Engineer: An exposed phenylalanine stands out at this site on a LysR family transcriptional regulator from Pseudomonadota, with a second phenylalanine, a tyrosine and an asparagine close by and several charged residues around them. The binder is a small helical protein of 91 residues. Here are the two chains.
Target: MDLKRLKYFCAVVEHGSISKAAQALHISQPPLSKRLQELEEEVGAPLFLRQSGKIEPTPTGFFLYNHAVEVLKNIQNIERETQLFAGRPERSKSG
Starting binder: PPEVRTAEDVERLAEERMERFDREAERIRAEAARAGRSGAAAAEALDRLAHAVLLEVWRAYRPVARREGNFDPRAFRRRVIRPYFERYRRR

Backbone model:
Amino acid sequence: MDLKRLKYFCAVVEHGSISKAAQALHISQPPLSKRLQELEEEVGAPLFLRQSGKIEPTPTGFFLYNHAVEVLKNIQNIERETQLFAGRPERSKSG
Amino acid sequence: PPEVRTAEDVERLAEERMERFDREAERIRAEAARAGRSGAAAAEALDRLAHAVLLEVWRAYRPVARREGNFDPRAFRRRVIRPYFERYRRR
């Protein structure tokens, strides 16, 4: 399970549509659909209900989304905190 | 039923549905205990109820998110999804 797949999954949950999620991510639908399918295979359960014309989360889908949002937020926080640490005006002595 | 037009309306719906879920879940547990039924049957009914509530709130959220062009995953998760999993805890 990697961050790109989680990001794609969260976008689909948030937009409720593969086409809208693909637009927001600036990618086409086929690679987005493939990444979702790979994620479902890795998890071992469907993440979206099998419905005509709808993309709605399963119980597993909501569970994963709850955790995935937190993981992605923590990565962003780590990046920000690392950049702030690296850019501090005065660090202790070099070396 | 109140109209759901804003993110605040979605949050209010989510709170109302969580309170309803809590009452219904207590009834399910109490009925199972009185009938001597297995905990697995009660757990399955609770899972279905929880999923139905999450779907209902999520369905209300989608039109609001599309209209505003923004989705705030932190607010939606914090106010809608996480409280359910914290109350329900992983089964």
What holds them together at the outset?

Analyst: No binding result here comes from a laboratory; structures and outcomes alike are computed. In the starting model, target Phe62 meets binder His51, Leu54, Leu55 and Trp58 from helix 2, and Phe85 from helix 3. Around that greasy center, binder Arg59 pairs with target Glu56, Arg62 hydrogen-bonds to the backbone of Gly16, and Arg77 holds both Asn66 and Glu70. That is the first working design.

Engineer: The first trial is Leu55Ala+Arg90Lys, one swap in helix 2 and one in the loop near the chain's end. How does it fare?

Analyst: It is predicted to bind worse, so the working design stays. Leu55 lies against target Leu49, Glu56 and Phe62, while Arg90 has no steady contact. The model cannot settle the variant's placement, so its new contacts are unreadable. Alanine's smaller side chain probably covers less of the greasy surface, though the trial doesn't separate the two swaps.

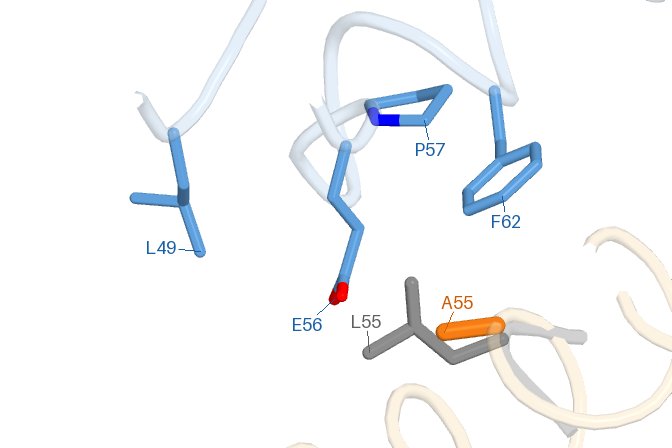
Leu55Ala near target Leu49, Glu56, Pro57 and Phe62, with the old side chain in gray, the new one in orange and the target's residues in blue. Only one of the repeated predictions is pictured each time, with dashes for its possible hydrogen bonds; the description keeps to bonds found in a majority of the models.

Engineer: Next is Arg62Thr+Ile81Gln+Arg82Tyr+Phe85Tyr, with position 62 in helix 2 and the rest in helix 3.

Analyst: This one is far inferior by the score and is dropped. Arg62 holds the Gly16 backbone, Ile81 rests on Tyr65 and Asn66, Arg82 only grazes Asn66, and Phe85 lies against Phe62, Phe63 and Asn66. None of the replacements has a reliable placement. A likely reason is that Gln81 and Tyr85 bring polar groups to a largely greasy surface, but the four swaps can't be told apart.

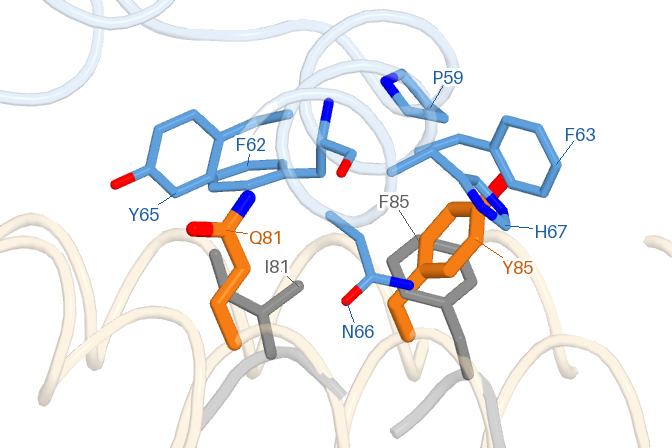
Ile81Gln and Phe85Tyr, laid onto the earlier design's pose, near target Phe62, Phe63, Tyr65 and Asn66.

Engineer: Now four swaps along helix 3: Pro73Gly+Arg74Val+Arg77Ser+Arg82Asn.

Analyst: The set is predicted to improve binding, and all four swaps join the working design. Pro73 gives up its contact with Glu14, and Gly73 makes only slight contacts. Val74 gains Val69 and Lys73, which Arg74 did not hold. Ser77 keeps both hydrogen bonds to Asn66 but loses Arg77's salt bridge to Glu70, which the unchanged Arg78 now makes instead. Asn82 adds a hydrogen bond to Asn66. Perhaps the site favors this mix of small, polar and greasy side chains over a row of arginines; no single swap can take the credit.

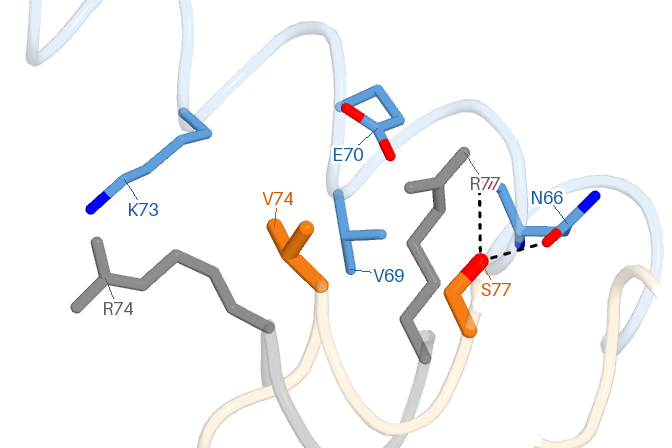
Arg77Ser and Arg74Val near target Asn66, Val69, Glu70 and Lys73.

Engineer: From there, Met18Phe+Val53His, in helices 1 and 2.

Analyst: The pair is computed to be strongly favorable and is carried forward. Neither position has a steady target contact before or after, so the interface doesn't explain the gain. An effect within the binder itself is possible, but the contacts can't show it.

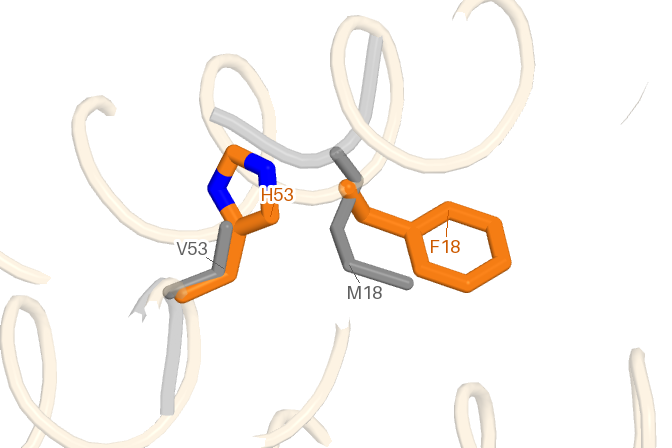
Met18Phe and Val53His, with no target residue close enough to be drawn.

Engineer: And Ala32Ser+Tyr84Met, in helices 1 and 3?

Analyst: It is superior by the score, and both swaps are kept. Again, neither side chain has a steady target contact, old or new. Elsewhere, Phe71 now rests on Tyr65 and Ser77 on Asn66, while Arg78 comes near the like-charged Lys73. Those shifts accompany the gain, but how the swaps cause them is unclear.

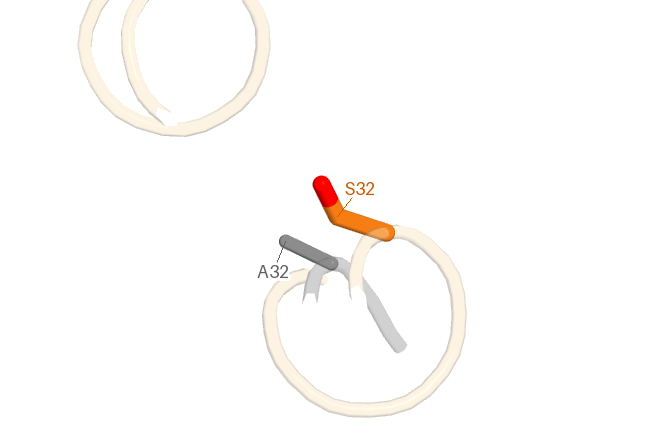
Ala32Ser, with no target residue close enough to be drawn.

Engineer: The next trial is Phe71Tyr+Gly73Gln, in the loop before helix 3 and at that helix's start.

Analyst: It is predicted to bind far worse, and the working design is unchanged. Phe71 sits against Glu14 and Tyr65; Tyr71 has no steady contact. Gln73 gains a hydrogen bond to Glu14 and touches Val69, where Gly73 made only slight contacts. Those additions evidently don't rescue the design, and losing the greasy contact at 71 may be part of the cost.

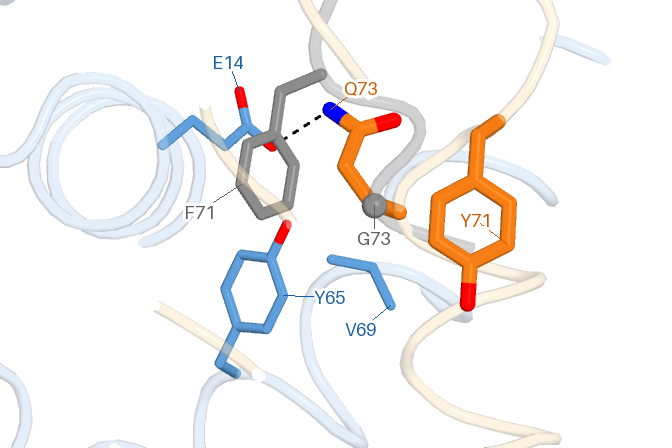
Gly73Gln and Phe71Tyr near target Glu14, Tyr65 and Val69.

Engineer: What about Phe76Leu+Phe85Glu, both in helix 3?

Analyst: The prediction is a large loss in binding, so neither swap is adopted. Leu76 actually sits more firmly on Tyr65 than Phe76 does. Phe85, however, lies against Phe62 and Phe63, and Glu85 keeps only slight contact with Phe63 and Asn66. A negative charge probably suits that greasy pocket poorly, though Phe76Leu comes along with it.

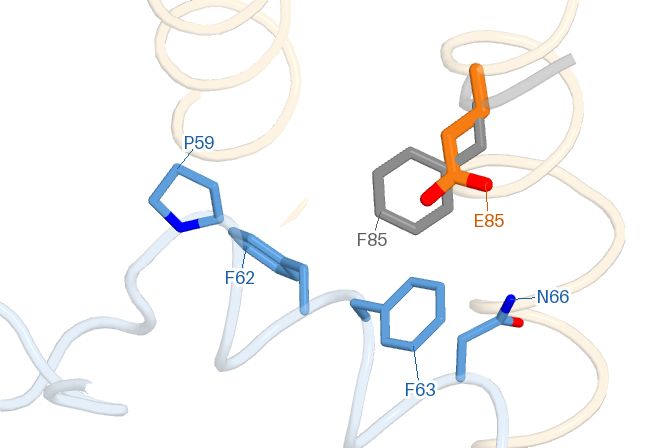
Phe85Glu near target Pro59, Phe62, Phe63 and Asn66.

Engineer: Then a gentler pair at the start of helix 3, Gly73Ala+Val74Ile.

Analyst: It is computed to be unfavorable, and Gly73 and Val74 remain. Ala73 rests on Val69, and Ile74 keeps Val69 and Lys73 while adding Glu70. The listed contacts grow, yet the prediction falls, so they don't explain the result.

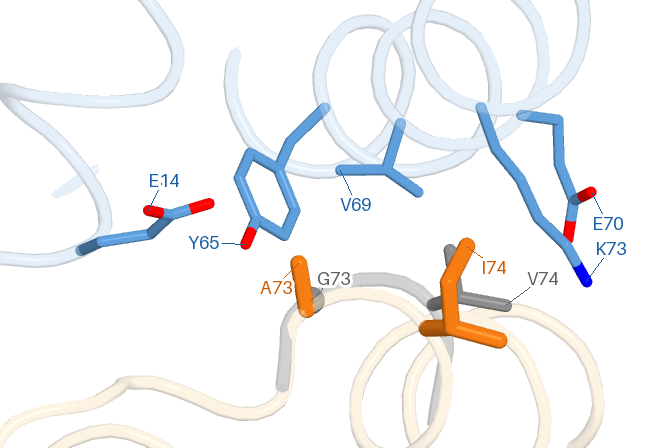
Val74Ile and Gly73Ala near target Glu14, Tyr65, Val69, Glu70 and Lys73.

Engineer: Ser77Asp+Arg78Leu changes charge at two neighbors in helix 3. Better or worse?

Analyst: Inferior by the score, so the working design stands. Ser77 hydrogen-bonds to Asn66's side chain and backbone; Asp77 keeps only the side-chain bond and comes near Glu70, which is also negative. Arg78 has a salt bridge with Glu70, and Leu78 has no steady contact. The likely cost is electrostatic: one swap adds a negative charge beside Glu70 and the other removes its positive partner.

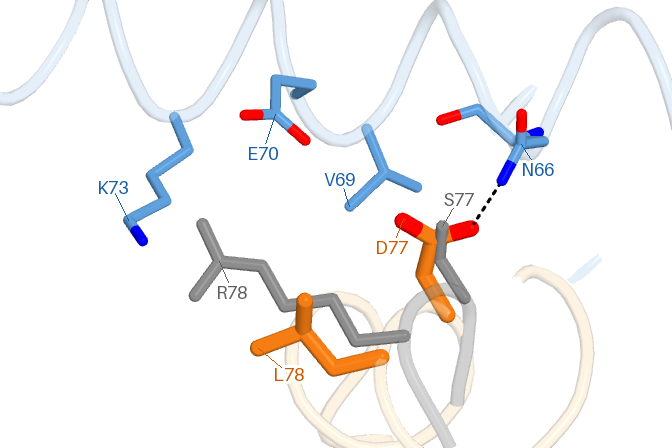
Ser77Asp and Arg78Leu near target Asn66, Val69, Glu70 and Lys73.

Engineer: Back in helix 2, His51Phe+Leu54Trp puts in two large aromatics.

Analyst: It is predicted to impair binding severely, and both swaps are rejected. His51 touches Leu49, Thr58, Pro59 and Phe62 and hydrogen-bonds to the backbone of Pro57; Leu54 rests on Phe62. The variant's placement is uncertain. Phenylalanine's side chain cannot make histidine's hydrogen bond, which may contribute, as may the bulk of Trp54.

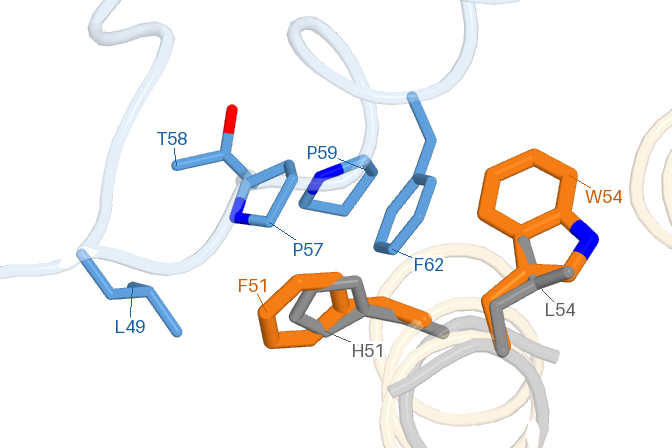
His51Phe and Leu54Trp near target Leu49, Pro57, Thr58, Pro59 and Phe62.

Engineer: A broader trial follows: Leu55Glu+Arg66Pro+Phe71Tyr+Arg78Trp, across helix 2, the loop and helix 3.

Analyst: By the score it is far inferior, and nothing is kept. Leu55 lies against Glu56 and Phe62, Arg66 is near the like-charged Lys20, Phe71 covers Glu14 and Tyr65, and Arg78 pairs with Glu70. No replacement has a dependable position. Glu55 would put a negative charge where leucine meets Glu56, a plausible part of the loss among four swaps.

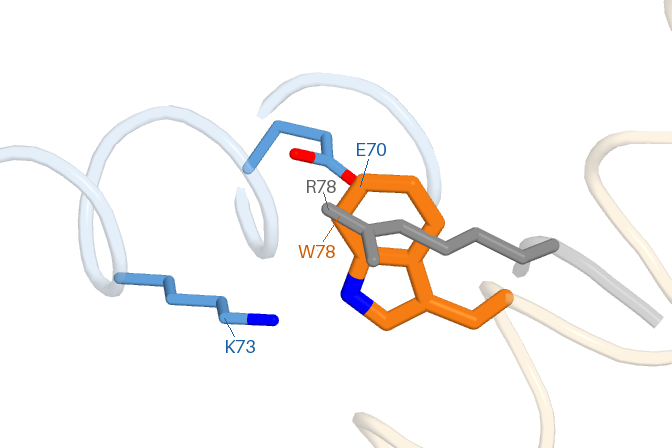
Arg78Trp near target Glu70 and Lys73.

Engineer: Phe71Ile+Phe76Leu replaces two aromatics with aliphatic side chains, in the loop and helix 3.

Analyst: The pair is computed to be highly unfavorable; the working design keeps both phenylalanines. Ile71 loses the contacts with Glu14 and Tyr65, while Leu76 gains a firmer one with Tyr65. Being greasy may not be enough at 71, where an aromatic ring could matter, but the swaps aren't isolated.

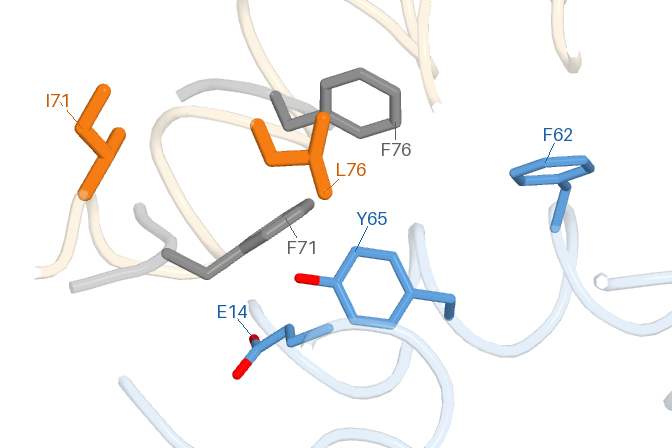
Phe71Ile and Phe76Leu near target Glu14, Phe62 and Tyr65.

Engineer: Leu54Tyr+Gly73Ile enlarges one side chain in helix 2 and one in helix 3.

Analyst: Binding is predicted to be far worse, so Leu54 and Gly73 stay. Leu54 rests on Phe62, and Gly73 makes slight contact with Glu14, Tyr65 and Val69. The model offers no trustworthy placement for the variant. Added size at either position could be the problem; the trial can't say which.

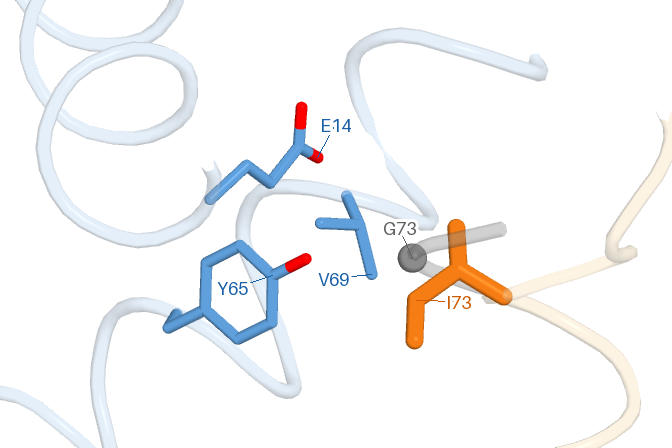
Gly73Ile near target Glu14, Tyr65 and Val69.

Engineer: Trp58Lys+Phe85Ser removes an aromatic from each of helices 2 and 3.

Analyst: This is another large predicted loss, and it is set aside. Trp58 touches Val13, Gly16, Glu56, Pro57 and Phe62 and hydrogen-bonds to the backbone of Val13; Phe85 covers Phe62 and Phe63. The new contacts can't be read with confidence. Replacing two broad aromatics with a charged and a small polar side chain probably gives up greasy cover.

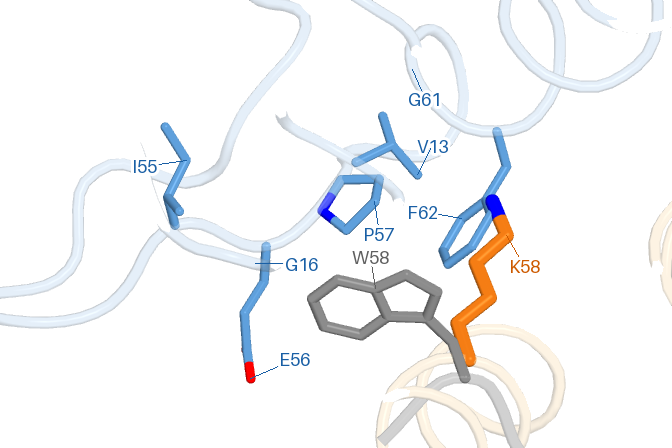
Trp58Lys, laid onto the earlier design's pose, near target Val13, Gly16, Glu56, Pro57 and Phe62.

Engineer: Phe71Tyr+Val74Phe+Phe76Leu+Phe85Trp rearranges the bulk in the loop and helix 3.

Analyst: It is far inferior by the score, and the working design holds. Tyr71 has no steady contact. Phe74 trades Val69 for Glu70 while keeping Lys73, and Leu76 rests on Tyr65. Trp85 only skims Phe62 and Phe63, which Phe85 covers firmly. The larger ring may fit less well there, but four swaps share the loss.

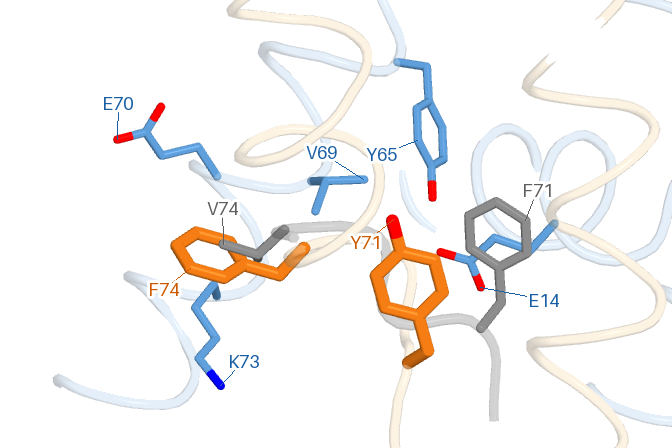
Val74Phe and Phe71Tyr near target Glu14, Tyr65, Val69, Glu70 and Lys73.

Engineer: Arg59Gln+Arg62Gln takes two positive charges out of helix 2.

Analyst: Binding is predicted to be worse, and both arginines stay. Gln59 replaces the salt bridge to Glu56 with a hydrogen bond. Gln62 leaves Gly16 and hydrogen-bonds to the backbone of Glu14. Losing positive charge near acidic Glu56 is a reasonable explanation, though not a proven one.

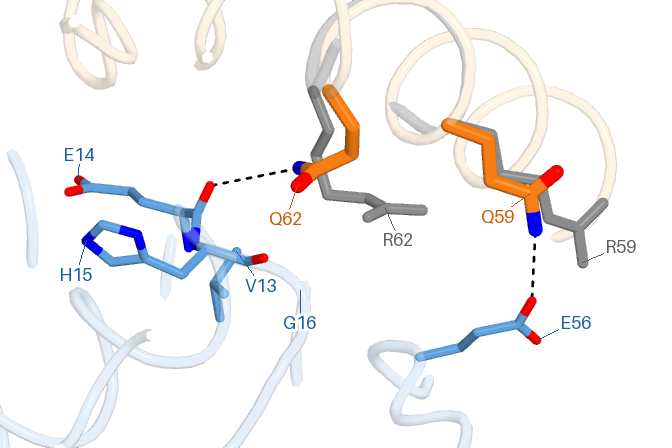
Arg62Gln and Arg59Gln near target Val13, Glu14, His15, Gly16 and Glu56.

Engineer: And Arg62Lys+Ser77Phe, in helices 2 and 3?

Analyst: It is computed to be strongly unfavorable and is not adopted. Lys62 shifts from Gly16 to Glu14. Phe77 still touches Asn66 but loses both hydrogen bonds, and Ile81 loses Phe62 and Tyr65. Phenylalanine's side chain can't hydrogen-bond as serine's does, which likely hurts beside Asn66.

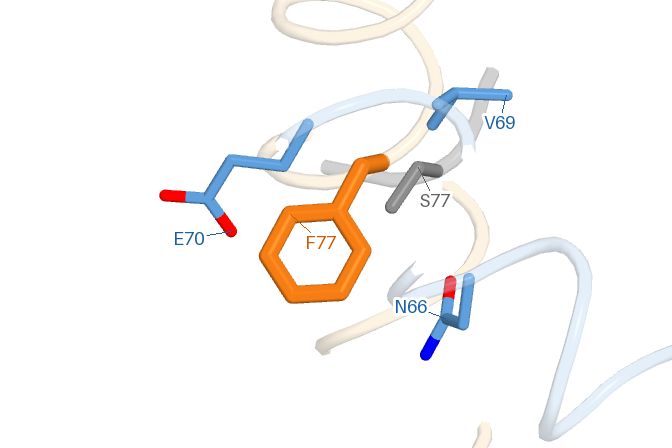
Ser77Phe near target Asn66, Val69 and Glu70.

Engineer: That was the last trial. Which design is left standing?

Analyst: The one carrying Met18Phe, Ala32Ser, Val53His, Pro73Gly, Arg74Val, Arg77Ser, Arg82Asn and Tyr84Met. It is predicted to bind far better than the start, with a confidently modelled interface, though whether it really binds is unknown.
Final binder: PPEVRTAEDVERLAEERFERFDREAERIRAESARAGRSGAAAAEALDRLAHAHLLEVWRAYRPVARREGNFDGVAFSRRVINPMFERYRRR

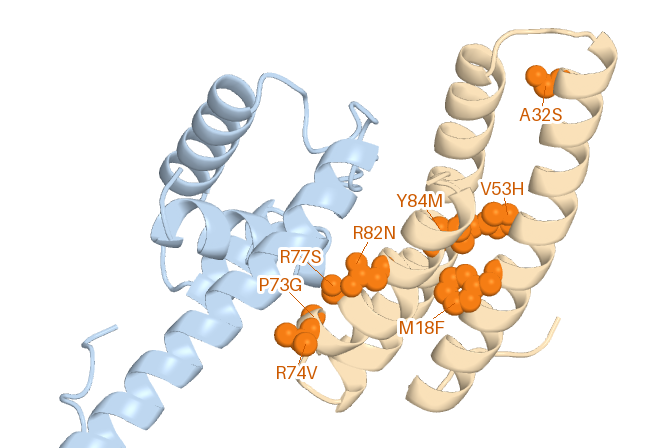
The whole final complex, with the target in pale blue, the binder in pale orange and the side chains that differ from the start as orange spheres.

Engineer: So what does this target want from a binder?

Analyst: The predictions favor a greasy core over target Phe62, Phe63 and Tyr65: leucine at binder 54 and 55, tryptophan at 58, isoleucine at 81, and phenylalanine at 71 and 85. Histidine at 51 adds both contact and a hydrogen bond. Around the core, they favor arginine at 59 for Glu56 and at 78 for Glu70, arginine at 62 beside Gly16, and small polar side chains at 77 and 82 for Asn66. Glycine at 73 and valine at 74 belong to the best design, and larger replacements there fare worse.

What to avoid, on this evidence, is charge or lost cover in the core, negative charge near Glu56 or Glu70, and the assumption that more contacts mean a better design. Every trial combines swaps, so these are leanings for each position, not isolated effects. Two of the gains also come from swaps away from the interface, which the contacts leave unexplained.